The binder covers the largely hydrophobic N-terminal stretch of its target and a neighbouring surface of nonpolar and charged side chains. The target is a DUF2808 domain-containing protein from an unclassified Synechocystis, possibly just one domain of it.

Target sequence: MKKILIASLIASFLPMGFINSSAFGYDIKSGALPSYARVKNSTHYFTVNVPKMGLSSLTIQIPKGVKINGEVKVDNQYNQPINGNFSIKNNQVIIDFLSPVSDSDTLIISLKSVRTTGFSENWIYRIYGTMAKLNETIPLGSRQVQTYD

Starting binder, a 68-residue minibinder: SSIWDAIYYIEVILPDDGKLEPWSGYLLIRRKGDKLILVFILTNDPDNMTSKEYIDAFAEAFKIALAN

Computed backbone of the complex, before any changes:
């Protein structure tokens, strides 16, 4: 039987060690094409699952040492483009969707013409989403993109 | 600008009818002075939650945060 619990706690010094924070993700996929370090035109890609309340926007924190010189593309799991206004500022990719994205979709984010510094590295992108029906922003997890010498 | 300092999607194990089972949902955190206000919105059946149920739960959490 479905049950809903709403509980509150007020604390001055609350340890947080027992709470497991889960990513919104089944079949989380990420990678680079090509994956070799120091190439001019790699595509970094990763999937994002949409929360129940939908998404109006995404913010993706770009790790230090990554430069995105090309476009940002968003497709659904059927490879159909998702329309939005895309920009890069303050080391963040900002994606404002023209229409709220439904929780029935899985998004494929592609960052084009990516260049990374130096050597083999595990590049960690942190993803935040604004829930369309609540206008609240939550972390949607991290995505690791490995490059190789 | 949200009243919440953080919102996390979480999973926890809680007893229900004498058995431990997984619950999931949201942990909402608001700092007020020297205190943290934590509100948990949890369900044992996340796949059957509707958007309205979450909207109503967040509204109740908002009332709790403002009352404290």
């Amino acid at each position: 039987m479905k049950k809903i619990l709403i509980a509150s706690l007020i604390a001055s010094f609350l340890p947080m060690g027992f709470i497991n924070s889960s990513a919104f993700g089944y079949d989380i996929k990420s990678g680079a094409l090509p994956s070799y370090a120091r190439v001019k035109n790699s595509t970094h890609y990763f999937t994002v699952n949409v929360p129940k309340m939908g998404l109006s926007s995404l913010t993706i924190q770009i790790p230090k040492g990554v430069k995105i010189n090309g476009e940002v593309k968003v497709d659904n799991q059927y490879n159909q483009p998702i329309n939005g206004n895309f920009s890069i500022k303050n080391n963040q990719v900002i994606i404002d969707f023209l229409s709220p994205v439904s929780d029935s979709d899985t998004l494929i984010i592609s960052l084009k013409s990516v260049r990374t510094t130096g050597f083999s590295e595990n590049w960690i992108y942190r993803i935040y989403g604004t829930m369309a029906k609540l206008n609240e922003t939550i972390p949607l997890g991290s995505r690791q993109v490995q490059t190789y010498d | 600008s949200s009243i919440w300092d953080a919102i996390y999607y979480i999973e926890v194990i809680l007893p229900d009818d004498g058995k431990l089972e997984p619950w999931s949902g949201y942990l909402l955190i608001r700092r007020k002075g020297d205190k943290l206000i934590l509100v948990f919105i949890l369900t044992n059946d996340p796949d059957n939650m509707t958007s309205k149920e979450y909207i109503d739960a967040f509204a109740e959490a908002f009332k709790i945060a403002l009352a404290n």

The binder's fourth strand runs along target K3 to A11, and its helix meets target I4, I6, K52, M53, K133 and L134. No experiment backs the structures or binding outcomes here; all are computed predictions. Each mutant is made from, and compared with, the current lead, which begins as the starting binder.

## Mutant 1

Is L14→A predicted to strengthen or weaken binding? To weaken it greatly. Binder L14, in the first strand, only grazes target L5, yet with alanine the binder cannot be placed reliably. So slight a contact does not explain this; the leucine may support the binder's own fold.

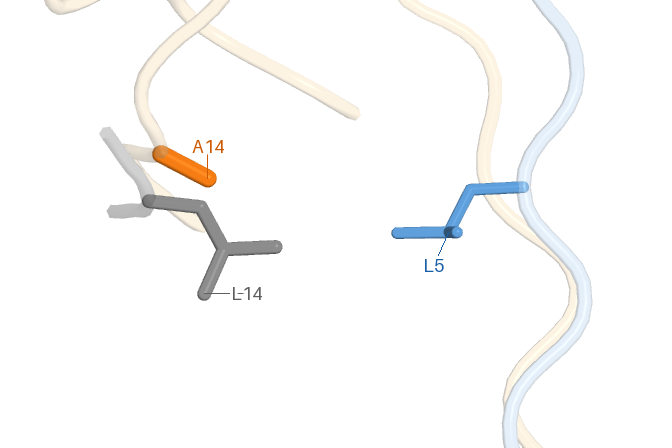
Binder L14→A near target L5, with the old side chain gray, the new one orange and target residues blue. Throughout, dashed lines are the polar contacts of just the one model drawn; the text counts only contacts that most of the models share.

## Mutant 2

What verdict would you give L14→Q + T43→N + M49→S? Very unfavourable; predicted binding falls sharply, and no dependable complex forms in the model. In the lead, fourth-strand T43 hydrogen-bonds to the backbone of target K3, and loop residue M49 rests on target I4. Serine offers less nonpolar surface and L14 is again replaced, but the edits' effects cannot be separated.

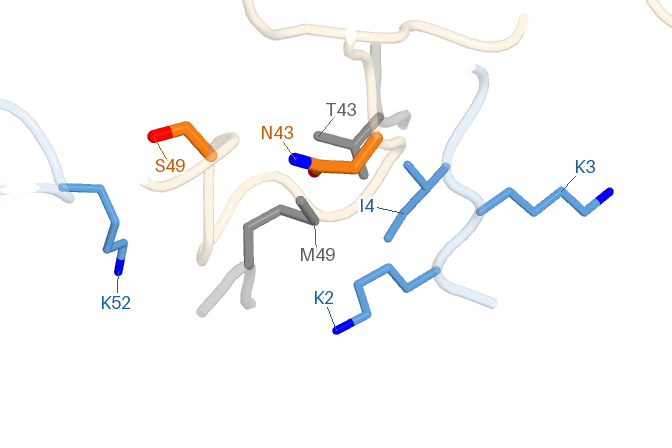
M49→S and T43→N, laid onto the earlier pose, with target K2, K3, I4 and K52.

## Mutant 3

Does L38→Q + D45→Y + E53→V hurt or help? It hurts badly in the prediction, leaving the binder's position uncertain. In the lead, fourth-strand L38 lies against target L9 and L14, loop residue D45 touches target K2, and helix residue E53 forms a salt bridge with that lysine. Putting an amide among leucines and removing acids beside a positive charge could both be costly.

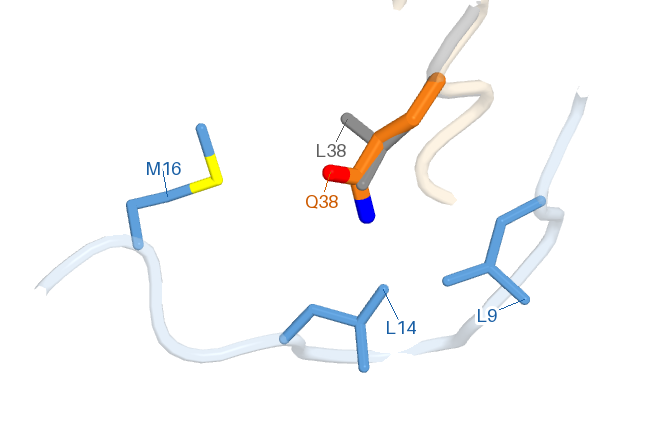
L38→Q with target L9, L14 and M16.

## Mutant 4

With Y26→S + F40→Y, would you expect a stronger or weaker binder? A much weaker one is predicted, with no trustworthy arrangement. Third-strand Y26 covers target M53 and M131, which serine is probably too small to do. Fourth-strand F40 pairs its backbone with target A7, and an added hydroxyl may suit this nonpolar stretch poorly. Either edit could be responsible.

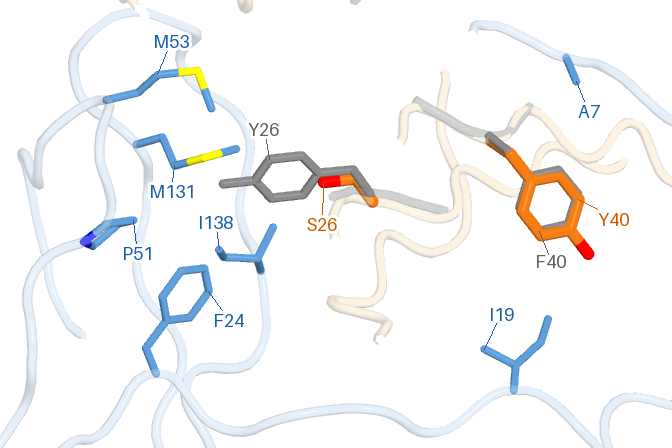
F40→Y and Y26→S, laid onto the earlier pose, with target residues including A7, M53 and M131.

## Mutant 5

Is Y9→L + L36→D + S51→D predicted to strengthen or weaken binding? To strengthen it. In the binder's first strand, L9 keeps the tyrosine's contact with target F24 and adds target I138. Fourth-strand D36 retains the backbone bond to target A11 and now touches target L14. In the helix, D51 replaces serine's hydrogen bond to target K133 with a salt bridge. That charge pairing is a plausible gain, though no edit is isolated. All three carry forward into the new lead.

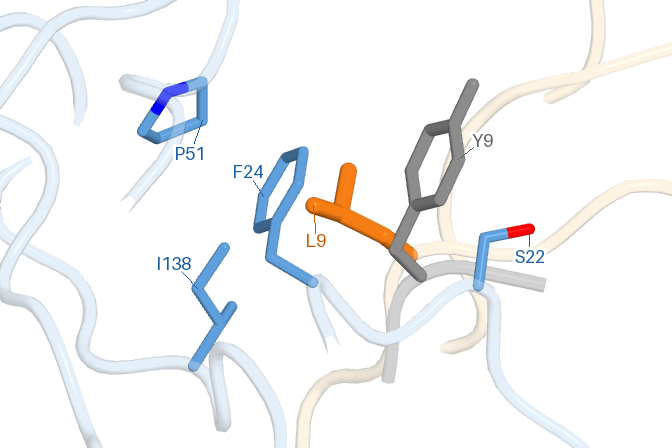
Y9→L with target S22, F24, P51 and I138.

## Mutant 6

How would you judge W4→T + R31→I? Strongly unfavourable; predicted binding drops. Binder loop position 4 only brushes target E136 with either residue. Third-strand R31 hydrogen-bonds to the backbone of target L14 and leans on target M16, whereas isoleucine, shorter and without a side-chain donor, holds no lasting contact. This may explain the drop, although losing tryptophan could also matter. Binder F62 newly touches target E136, evidently without compensating.

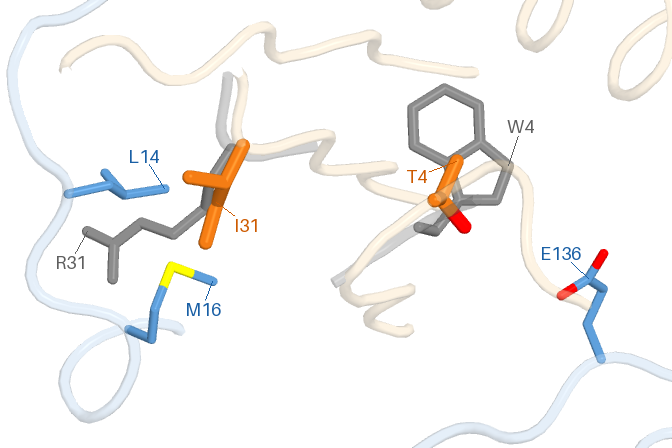
R31→I and W4→T with target L14, M16 and E136.

## Mutant 7

Would you say F40→I hurts or helps? Neither; predicted binding stays about level, and the lead keeps F40. Both residues make the backbone bond to target A7, while side-chain contact shifts from target L9 to A7. Isoleucine is hydrophobic and well suited to strands, so a ring appears dispensable here.

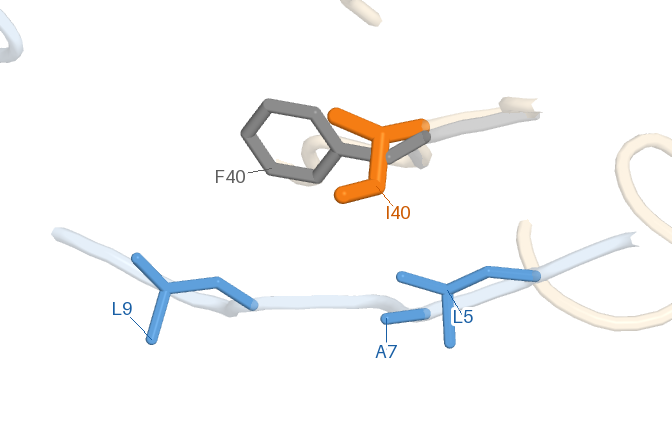
F40→I with target L5, A7 and L9.

## Mutant 8

If F58→E is made, is the binder stronger or weaker? Far weaker, by prediction, and it no longer docks convincingly. Helix residue F58 sits against target L134, near target E136. Glutamate probably fails to cover the leucine and may also repel the nearby acid.

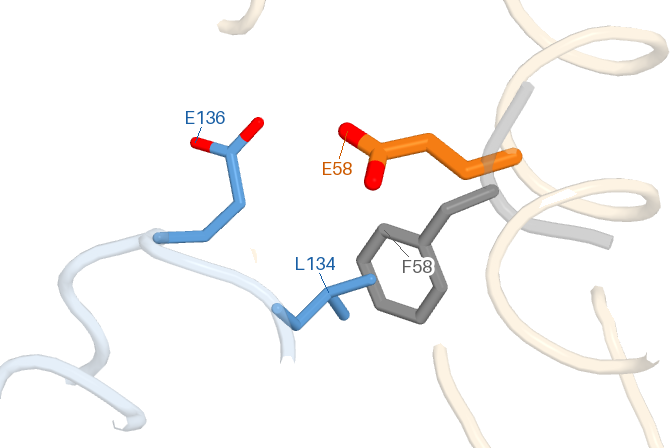
F58→E with target L134 and E136.

## Mutant 9

Is I10→S + L42→Y + A57→W predicted to strengthen or weaken binding? To weaken it severely, with no reliable placement. Fourth-strand L42 both pairs with and rests on target L5, and helix residue A57 just reaches target I6. Large rings might crowd either spot. First-strand I10 has no steady target contact in this lead, but serine could loosen the binder's sheet. The cause remains unresolved.

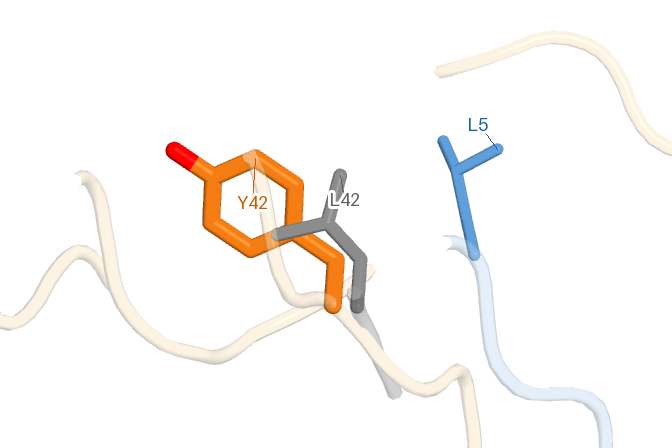
L42→Y beside target L5.

## Mutant 10

What is your verdict on D34→Y + F40→V + D51→Q? Very unfavourable; predicted binding plunges and the modelled complex is uncertain. Binder loop residue D34 only skims target S12 and F13. Valine at 40 offers target L9 less surface than phenylalanine, and neutral Q51 cannot form a salt bridge with target K133. The last two are plausible costs, but neither is tested alone.

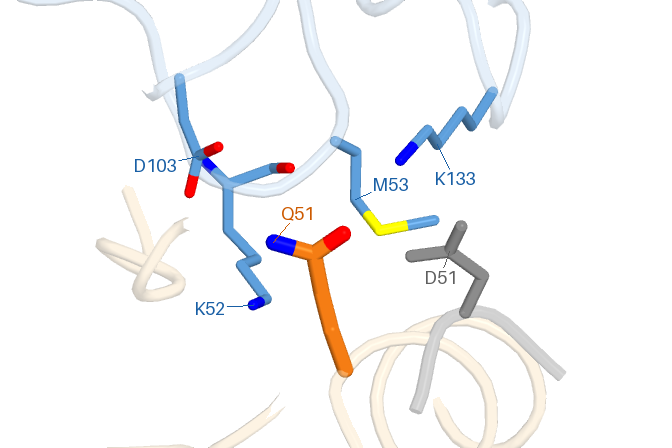
D51→Q, laid onto the earlier pose, with target K52, M53, D103 and K133.

## Mutant 11

Does D36→F hurt or help? It helps predicted binding, and F36 enters the lead. Binder position 36 keeps its backbone bond to target A11 and its contact with target L14, while binder I29 now also meets that leucine. The likely benefit is a nonpolar ring replacing a charge against a hydrophobic neighbour. This also suggests that D36 was merely carried along in mutant 5.

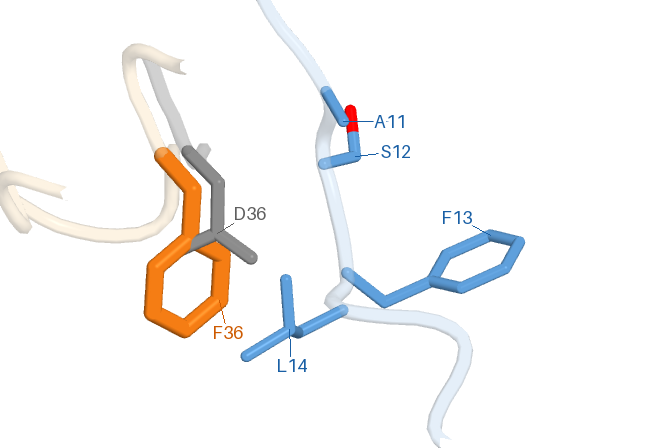
D36→F with target A11, S12, F13 and L14.

## Mutant 12

Would L9→Y + N68→Q give a stronger or weaker binder? A stronger one is predicted, and both edits are kept. Binder L9 touches target I138; the restored tyrosine lies instead on target A23 and F24, and binder I10 gains target F18. At the binder's C-terminus, either amide only grazes target I10. The contacts point to the tyrosine, whose ring could suit an aromatic neighbour, but the pair is not separated.

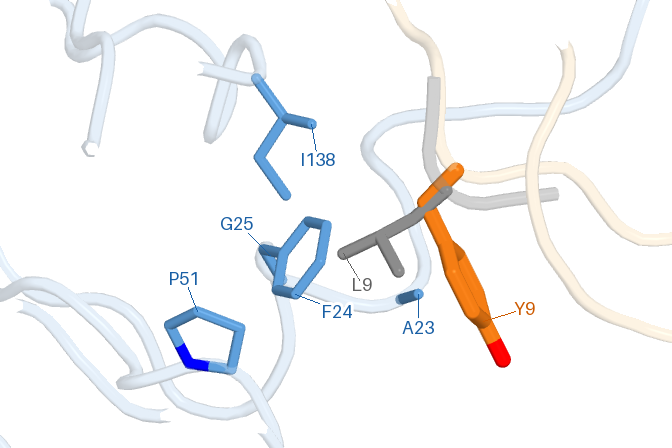
L9→Y with target residues including A23, F24 and I138.

## Mutant 13

Is K35→I + F36→M predicted to strengthen or weaken binding? To weaken it greatly. In the fourth strand, I35 still touches target I10 but lacks lysine's hydrogen bond to target S12. M36 keeps the backbone pairing yet trades target S12 and L14 for P15. Binder Q68 settles on target I10, while binder Y9 and I10 lose target A23, F24 and F18. Together the edits seem to disturb packing well beyond their own sites.

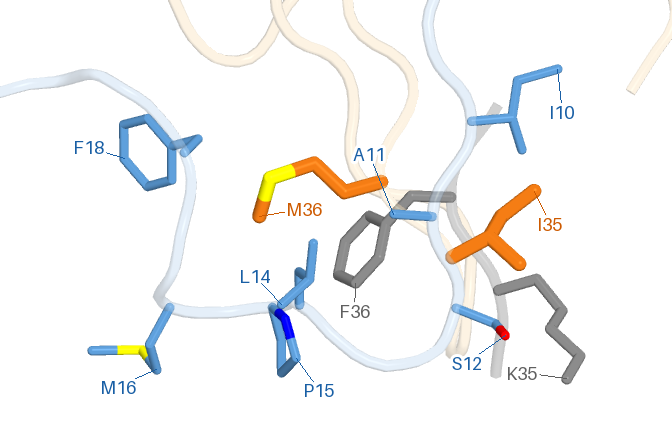
F36→M and K35→I with target residues including I10, S12, L14 and P15.

## Mutant 14

How would you rate I29→H? Unfavourable; predicted binding goes down. This third-strand position touches target L14 before and after, and binder Y9 and E11 even gain backbone bonds to target N20 and F18. The contacts alone do not explain the decline, though polar histidine may be a poorer partner for leucine.

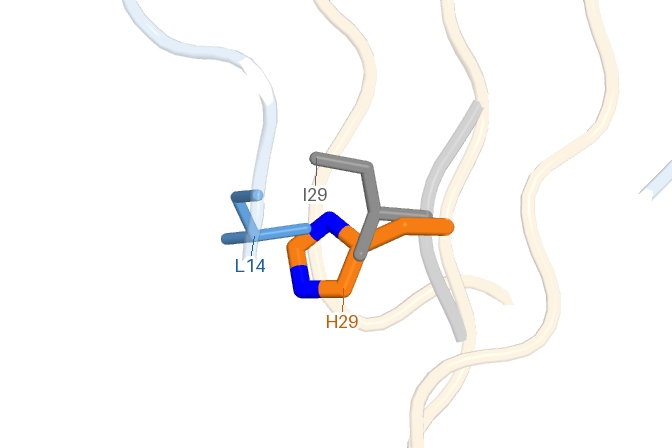
I29→H beside target L14.

## Mutant 15

Does Y8→Q hurt or help? It hurts predicted binding severely. First-strand Y8 rests on target P139, which glutamine hardly reaches. Aromatic rings stack well on proline, so this probably removes a useful anchor. Elsewhere, binder Y9 loses target A23, binder F58 swaps target E136 for M131, and binder I55 gains target L134.

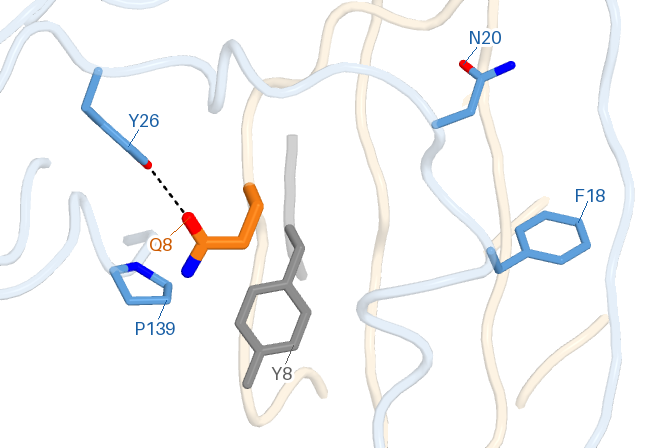
Y8→Q with target F18, N20, Y26 and P139.

## Mutant 16

With I10→H + I55→L, is the binder stronger or weaker? Much weaker in the prediction. Binder I10 sits against target F18, but histidine only brushes it. Helix position 55 touches the target lightly with either residue, and binder F58 loses target E136. Poorer hydrophobic contact at position 10 is a reasonable suspect, although the helix edit may contribute.

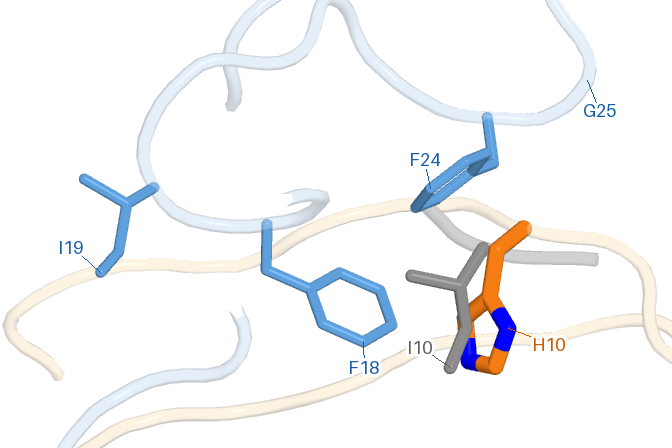
I10→H with target F18, I19, F24 and G25.

## Mutant 17

Is Y54→E predicted to strengthen or weaken binding? To weaken it drastically, leaving no credible docking. Helix residue Y54 lies against target K52 and M53. An acid might seem a good match for the lysine, but the site apparently wants a broad surface against the methionine and the lysine's hydrocarbon stem.

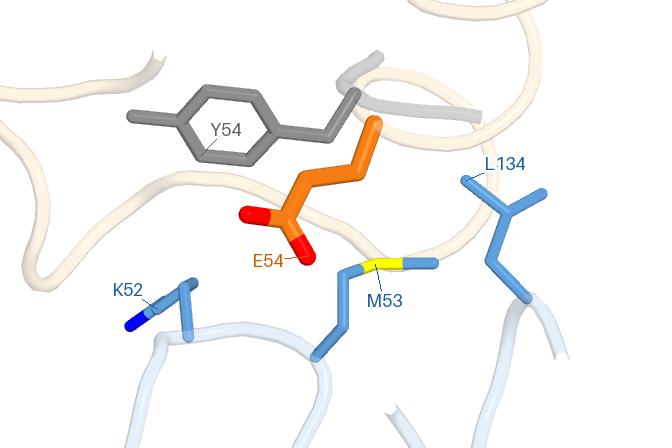
Y54→E with target K52, M53 and L134.

## Mutant 18

What verdict fits L38→I + N48→A + Y54→F? Unfavourable; predicted binding declines. Binder I38 keeps leucine's contacts with target L9 and P15. In the loop, A48 retains the backbone bond to target K2, and both it and binder M49 now rest on that lysine. F54 holds target M53 but loses K52. The tyrosine hydroxyl may therefore matter, though the other edits could share the cost.

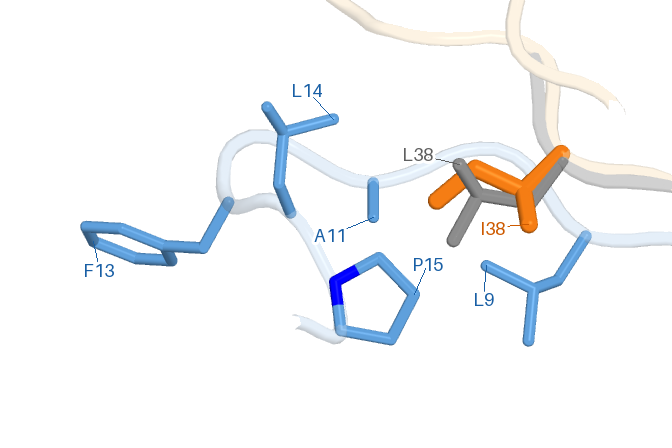
L38→I with target L9, A11, F13, L14 and P15.

## What the target asks of a binder

The best design is mutant 12, which differs from the start by L36→F + S51→D + N68→Q. Its modelled interface is confident, and its predicted binding is far better than the starting binder's.

Final binder: SSIWDAIYYIEVILPDDGKLEPWSGYLLIRRKGDKFILVFILTNDPDNMTDKEYIDAFAEAFKIALAQ

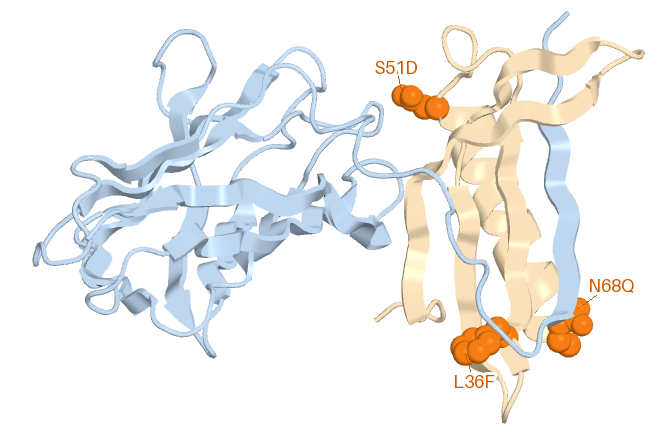
The whole final complex, with the target pale blue, the binder pale orange and side chains that differ from the start as orange spheres.

The predictions favour a binder strand whose positions 36, 38, 40 and 42 pair with the backbone of target A11, L9, A7 and L5 and carry hydrophobic side chains. Phenylalanine outperforms aspartate at 36, and either phenylalanine or isoleucine serves at 40. Binder I29 adds nonpolar cover for target L14.

Around that strand, they favour binder rings: Y8 on target P139, Y54 on target K52 and M53, and F58 on target L134. Support is less direct for binder Y9, I10 and Y26 against target F24, F18 and M131, and for acids at binder 51 and 53 facing target K133 and K2, because these change only alongside other edits.

The predictions argue against trading the rings at binder 8, 54 and 58 for polar or charged residues, even beside a lysine. They also disfavour histidine at binder 29 and shrinking binder L14, however little it touches the target.